# Side-chain changes in a minibinder against a DUF5678 protein

A lone cysteine, flanked on its helix by valine and isoleucine, marked the site on the target, a DUF5678 domain-containing protein from Chroococcales. A 92-residue helical minibinder was modelled against this nonpolar patch and its charged surroundings.

Target sequence: MESIEAQWNEEDPKIIQAAQRMLRVNKLTAEEEEKMKKIDLQRGKEEEYNFVTKQEYLFYKNLPELIKHYSGLYVWFEDEKVKDFDEDEVLLCGRVIRSDEVRARKVNAIYVNQVPTFN

Starting binder sequence: MEELKKIVVLKMIKILKAVDGEPYPILYNLLRRKVRKLAGTPEERKKVKKRMEELVEEYMEKNKGDPEAQKVGRIVKEMLKENREEVEEELQ

Here is the predicted structure of the unmutated complex.
Amino acid sequence: MESIEAQWNEEDPKIIQAAQRMLRVNKLTAEEEEKMKKIDLQRGKEEEYNFVTKQEYLFYKNLPELIKHYSGLYVWFEDEKVKDFDEDEVLLCGRVIRSDEVRARKVNAIYVNQVPTFN
Amino acid sequence: MEELKKIVVLKMIKILKAVDGEPYPILYNLLRRKVRKLAGTPEERKKVKKRMEELVEEYMEKNKGDPEAQKVGRIVKEMLKENREEVEEELQ
Repeated sequence: MESIEAQWNEEDPKIIQAAQRMLRVNKLTAEEEEKMKKIDLQRGKEEEYNFVTKQEYLFYKNLPELIKHYSGLYVWFEDEKVKDFDEDEVLLCGRVIRSDEVRARKVNAIYVNQVPTFN
Repeated sequence: MEELKKIVVLKMIKILKAVDGEPYPILYNLLRRKVRKLAGTPEERKKVKKRMEELVEEYMEKNKGDPEAQKVGRIVKEMLKENREEVEEELQ
């Protein structure tokens, strides 16, 4: 669980970019990925992209702990805190999107993911 | 693969219903992330989004008597169309 998560560092854009490629099992060439990043920036979505990328890195970094308490559940997990959870993604997203915190913040994104189960 | 596209469409429809279709930017970014998880290349994303539009149309057809289903379906289709056009521009 080490290499992909260890390569993500929000303080270094090149490291974030490399981790994104590895995490998505990327089929794009390096050139195509740079083109896609440039287009995202042109559309004014860099802040949302960086937010989600950071939260995803933190999610996988904390996965061993998340599995202990939230196995199989959807979690609203941002900045290393489980802010809410539910068995049902729709119910969770409904609460998160309508929350005072999300309505008040500038970034137009949330991070919700499902904690995996082990058999 | 086809099942994952259906799951994404149905979940987006249900989420939009739960929040009455607002706020659009958060919902758009949620859909964008789900599409990118299904397809790693621009060409695959275009095909995935086109297929998802067809699935939304099927949902709306089956629910012609439900004004909420029509409203939500149109919003999801608009989000998918905007996302698809974005990718086409990138391929230019």

All structures were computational predictions, and each effect was judged from the modelled interface, not measured. Residues belong to the binder unless labelled as the target's.

Initially, I15 in helix 1 rested on target V90 and C93, while V19, P23 and I26 gathered around target I97. K11 and K34 paired with target E89, and helices 2 and 4 met the charged patch of target D40, R43 and K45.

## R32I

The predicted effect of R32I, in helix 2, was negative relative to the starting design. Arginine had formed a salt bridge with target D40, despite lying near target K45. Isoleucine made no lasting contact, the binder shifted, and R36 also lost its bridge to target D40. The attraction had probably outweighed the nearby repulsion.

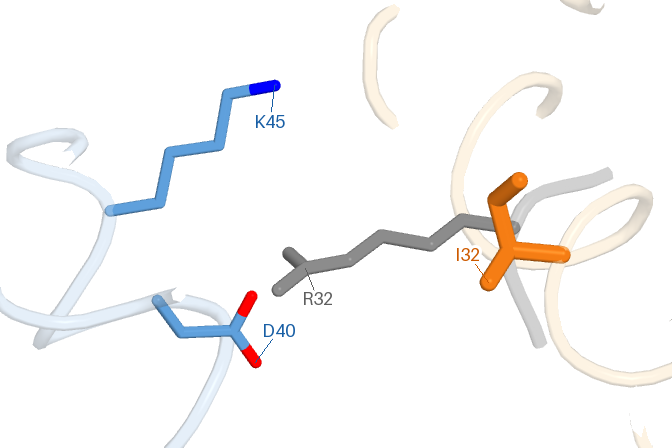
R32I beside target D40 and K45, with the old side chain gray, the new one orange and target residues blue. Throughout, dashed lines are the polar contacts of just the one model drawn; a bond that most other predictions lack is treated as absent in the text.

## T41I

The loop change T41I had a strongly negative predicted effect. Threonine had no stable target contact, yet the variant could not be placed reliably. The contacts did not explain this, although the loop may have needed a polar side chain.

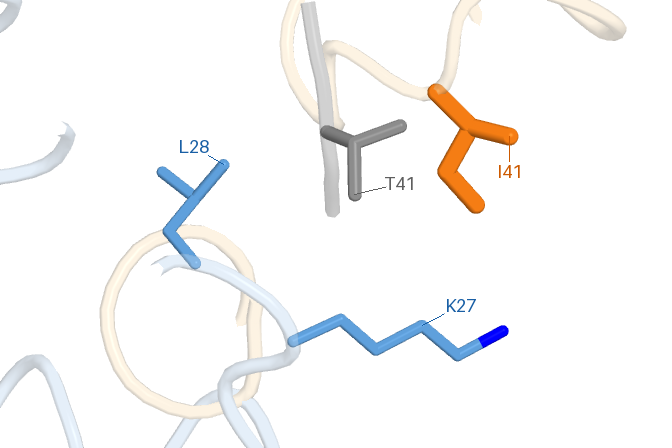
T41I overlaid on the earlier pose, with target K27 and L28.

## E44Q

For E44Q, in helix 3, the predicted effect was neutral. Neither glutamate nor its uncharged counterpart engaged the target consistently, suggesting that this charge mattered little to the interface.

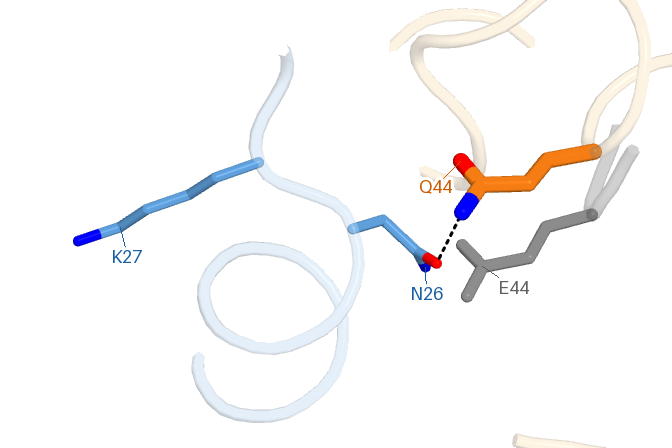
E44Q with target N26 and K27.

## R36Q

R36Q, in helix 2, had essentially no predicted effect. The salt bridge to target D40 disappeared, glutamine found no steady partner, and the binder moved. That bridge therefore appeared dispensable.

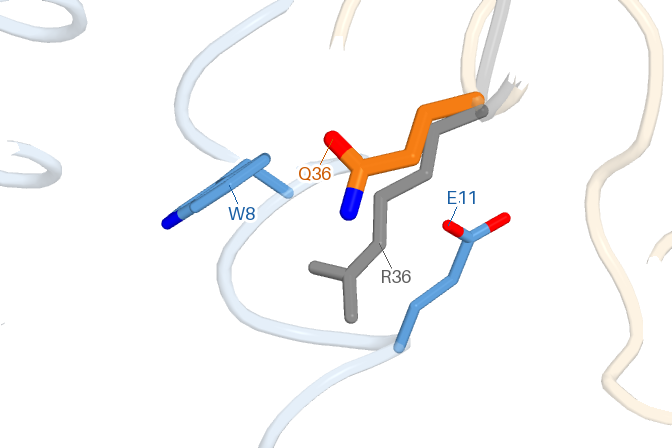
R36Q with target W8 and E11, the old binder overlaid on the new pose.

## I15Y/G40S

Together, I15Y and G40S had a large negative predicted effect. I15 had sat against target V90 and C93, whereas the loop residue G40 only grazed target N26 and L28. No dependable arrangement remained. Tyrosine may have been too bulky for the nonpolar patch, but neither change was tested alone.

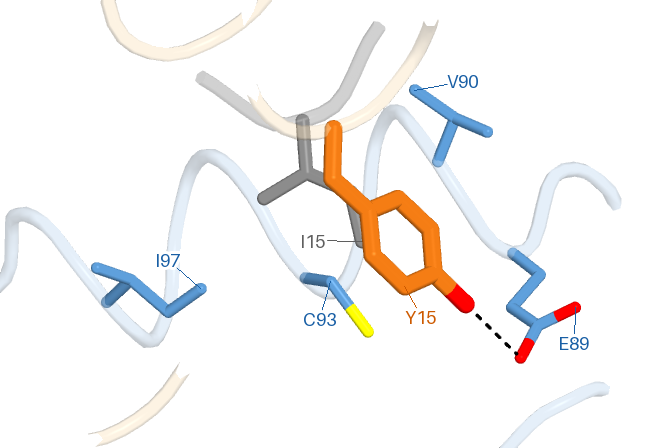
I15Y with target E89, V90, C93 and I97.

## A18S/K34G

The predicted effect of A18S/K34G was strongly negative. A18 in helix 1 had made a backbone hydrogen bond to target R98, and K34 in helix 2 a salt bridge to target E89. The binder's placement became uncertain. Glycine removed a charge and may have loosened the helix, while serine's added polarity could also have contributed.

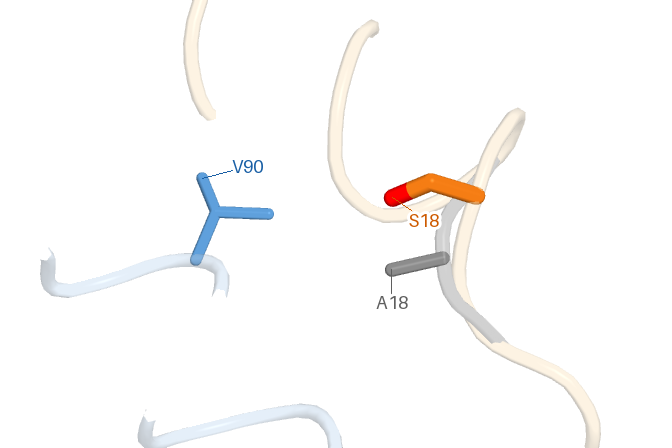
A18S with target V90.

## R32H/R36Y

Combining R32H with R36Y gave a markedly negative predicted effect. Both arginines had paired with target D40, and with rings in their place no reliable complex emerged. Since R36Q was tolerated, plausible causes included losing R32, losing both charges at once, or crowding by the rings.

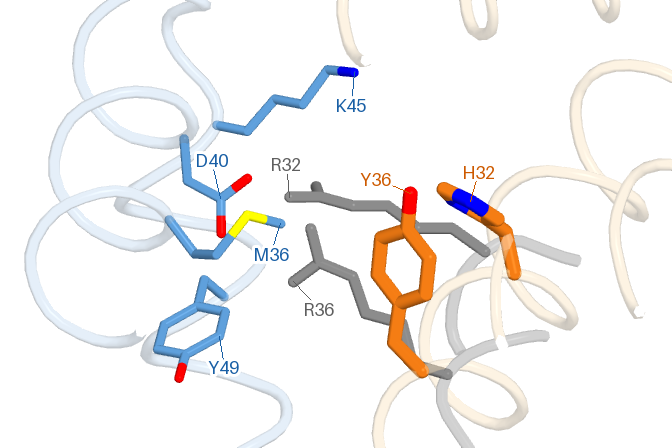
R32H/R36Y overlaid on the earlier pose, with target M36, D40, K45 and Y49.

## E90I

In helix 4, E90I was neutral in its predicted effect. Glutamate had leaned on target I39 near the like charge of target D40. Isoleucine held no contact, the binder shifted, and R36 lost its salt bridge. Relief from repulsion may have offset these losses.

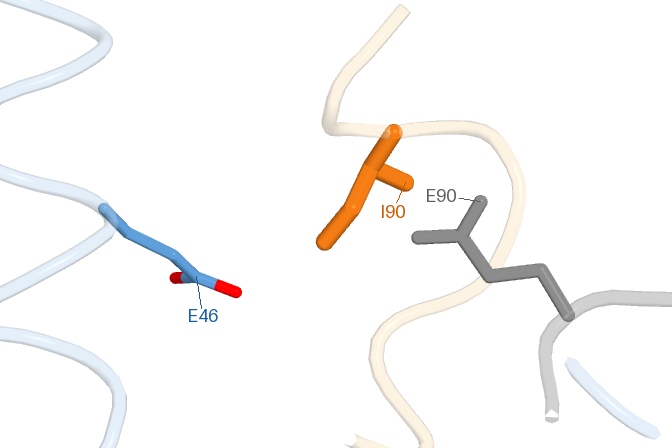
E90I with target E46, the old binder overlaid on the new pose.

## A18L/E90A

A18L/E90A produced a large negative predicted effect. Leucine reached target V90, but the backbone bond to target R98 was absent, alanine gave up the contact with target I39, and the binder moved. Because E90I had lost that same packing harmlessly, the contacts did not readily explain so large a decline.

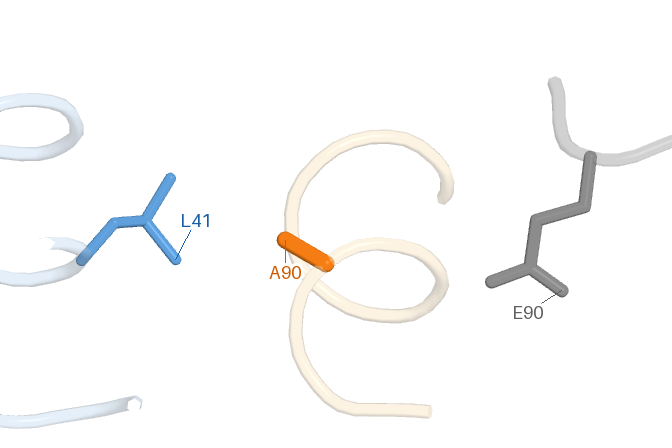
E90A with target L41, the old binder overlaid on the new pose.

## K37R

The predicted effect of K37R, in helix 2, was negligible. Arginine hydrogen-bonded to target N113, which lysine had only brushed. However, the pose shifted, N29 lost its bond to the backbone of target N108, and R36 parted from target D40. Gain and losses apparently cancelled.

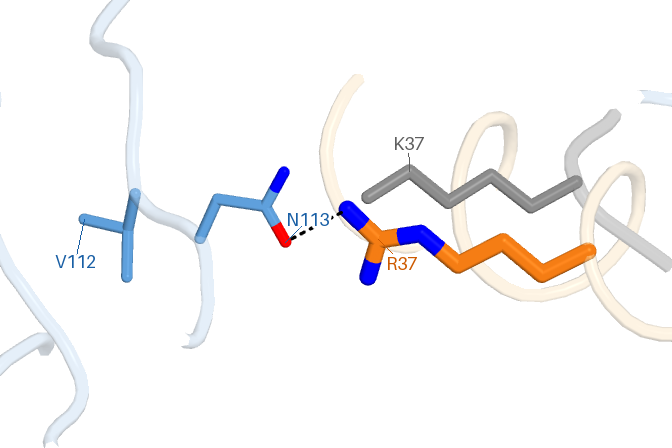
K37R with target V112 and N113.

## L91W

L91W, near the end of helix 4, had a neutral predicted effect. Neither side chain held a target contact, so tryptophan's larger surface presumably went unused.

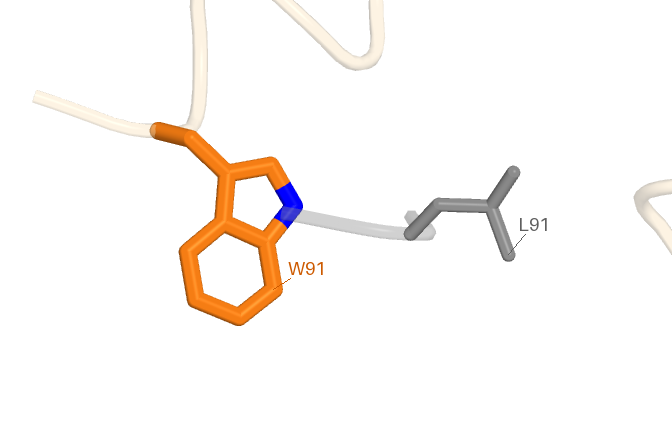
L91W, the old binder overlaid on the new pose, with no target residue close enough to draw.

## V19A/L30Q

With V19A/L30Q, the predicted effect was strongly negative. V19 in helix 1 had nestled against target G94, I97 and R98, and L30 in helix 2 had lightly touched target C93. The variant had no trustworthy placement. Shrinking one nonpolar side chain and making the other polar probably eroded the hydrophobic centre, though their shares could not be separated.

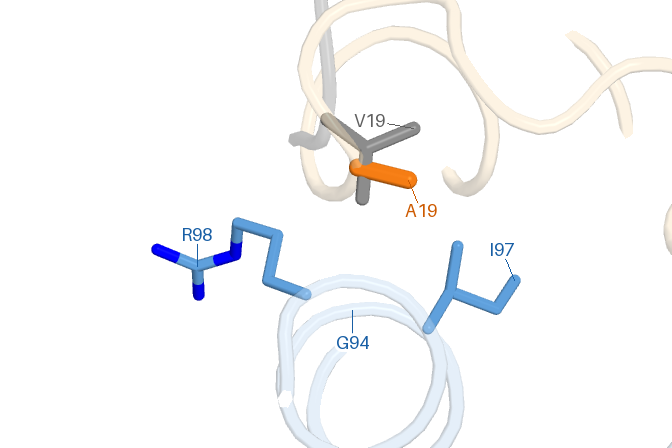
V19A with target G94, I97 and R98.

## A18L/P25D

A18L/P25D had a positive predicted effect and replaced the starting sequence as the best design so far. Leucine extended helix 1's nonpolar surface onto target V90. Early in helix 2, aspartate exchanged proline's contact with target N108 for a salt bridge to target K45. K11, I26 and R36 gained packing against target V90, A109 and M36, respectively, while the N29 hydrogen bond and R36 salt bridge were lost.

A18L had fared badly alongside E90A, so its partner change seemed to matter, but neither A18L nor P25D was isolated. Both were carried forward.

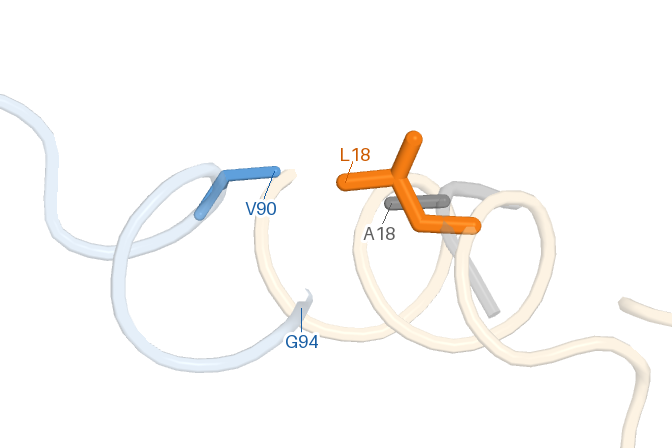
A18L with target V90 and G94.

## R36I

Added to A18L/P25D, R36I had a neutral predicted effect and was not retained. Isoleucine kept arginine's contact with target M36 and also reached target L28. Elsewhere, D25 gained a bridge to target R43, and R32 met target M36. Position 36 again seemed not to need a charge, and the extra contacts brought no evident advantage.

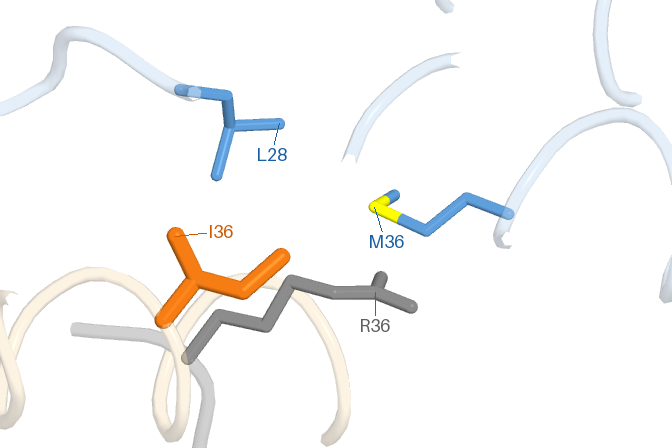
R36I with target L28 and M36.

## V19P/R33T

The predicted effect of V19P/R33T was sharply negative. V19 had rested on target I97, while R33 in helix 2 lay against target Y111 and hydrogen-bonded to the backbone of target V112. The complex could no longer be modelled with confidence. Proline may have distorted helix 1, and threonine was probably too short to reach the target strand.

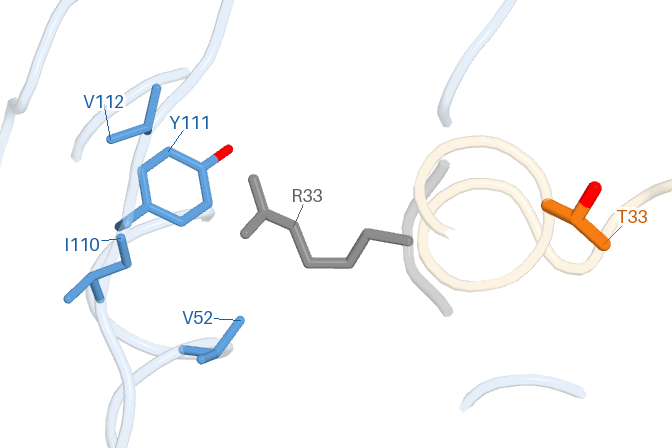
R33T overlaid on the earlier pose, with target V52, I110, Y111 and V112.

## P23I

P23I, in the loop between helices 1 and 2, had a large negative predicted effect. Proline had only skimmed target I97, yet its replacement left the binder without a dependable position. Its rigid ring may have mattered more for shaping the loop than for direct contact.

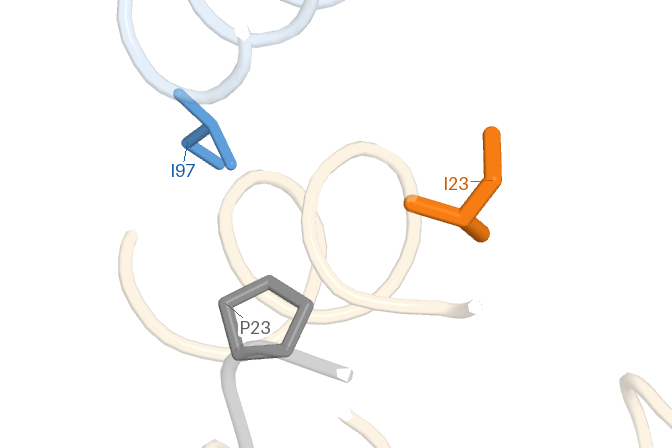
P23I overlaid on the earlier pose, with target I97.

## G40R

For G40R, in the loop after helix 2, the predicted effect was positive. Glycine had scarcely reached target E32. Arginine formed a salt bridge with it and hydrogen-bonded to the backbone of target V25 and K27. Its length and multiple hydrogen-bond donors probably suited this cluster of oxygen atoms, providing another anchor. The change joined A18L/P25D in the best design so far.

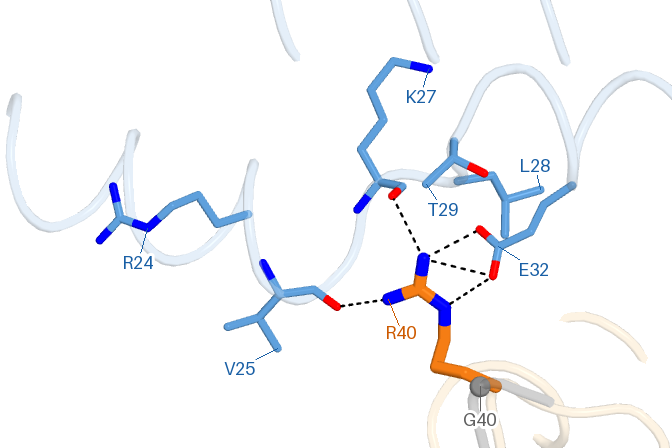
G40R with target R24, V25, K27, L28, T29 and E32.

## I26P

I26P, in helix 2, gave a strongly negative predicted effect. Isoleucine had fitted among target I97, N108, A109 and I110, and with proline no convincing pose was found. Proline probably filled this space poorly and may have disturbed the helix.

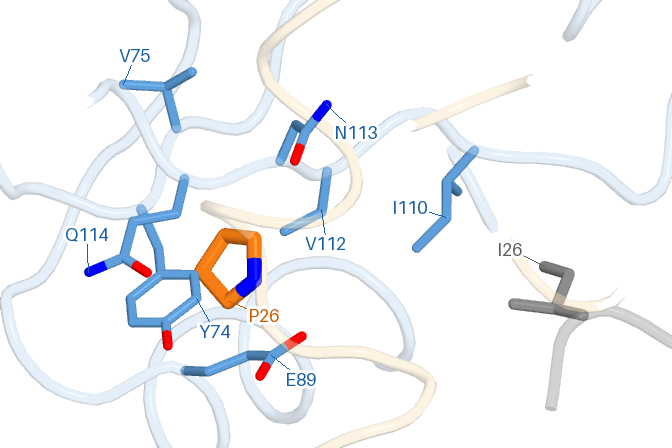
I26P overlaid on the earlier pose, with target Y74, V75, E89, I110, V112, N113 and Q114.

## A18L/P25D/G40R and the target's preferences

The best design overall carried A18L/P25D/G40R. Its predicted effect relative to the start was strongly positive, and its interface was modelled with confidence.

Final binder sequence: MEELKKIVVLKMIKILKLVDGEPYDILYNLLRRKVRKLARTPEERKKVKKRMEELVEEYMEKNKGDPEAQKVGRIVKEMLKENREEVEEELQ

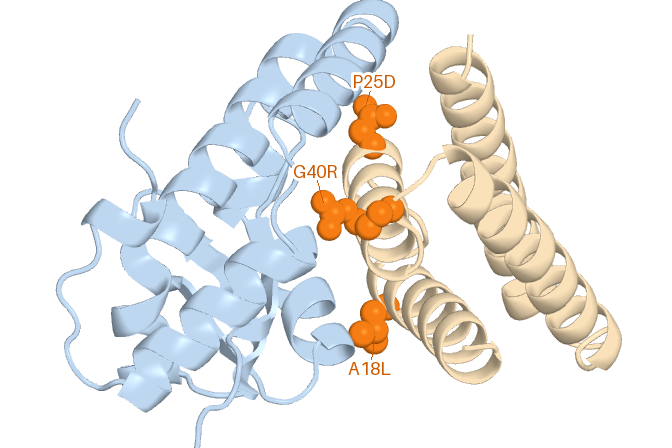
The final complex, with the target pale blue, the binder pale orange and the side chains changed by A18L/P25D/G40R as orange spheres.

The predictions favored an aliphatic centre, with I15, L18, V19 and I26 covering target V90, C93, I97 and the target loop from N108 to I110. Around it they favored complementary charges: K11 and K34 for target E89, D25 for target K45, R32 for target D40, and R40 for target E32. Long hydrogen-bond donors at positions 33 and 40 also reached the target backbone. Of these preferences, single changes supported those at 26, 32 and 40, while the others rested on paired changes or modelled contacts.

Positions 36, 37, 44, 90 and 91 tolerated the single substitutions tried, without benefit. The predictions argued against proline at 26 and isoleucine at 23, 32 or 41, even though P23 and T41 made little or no target contact. Less directly, the paired changes cautioned against crowding, shrinking or adding polarity to the nonpolar centre, and against shortening R33 or K34.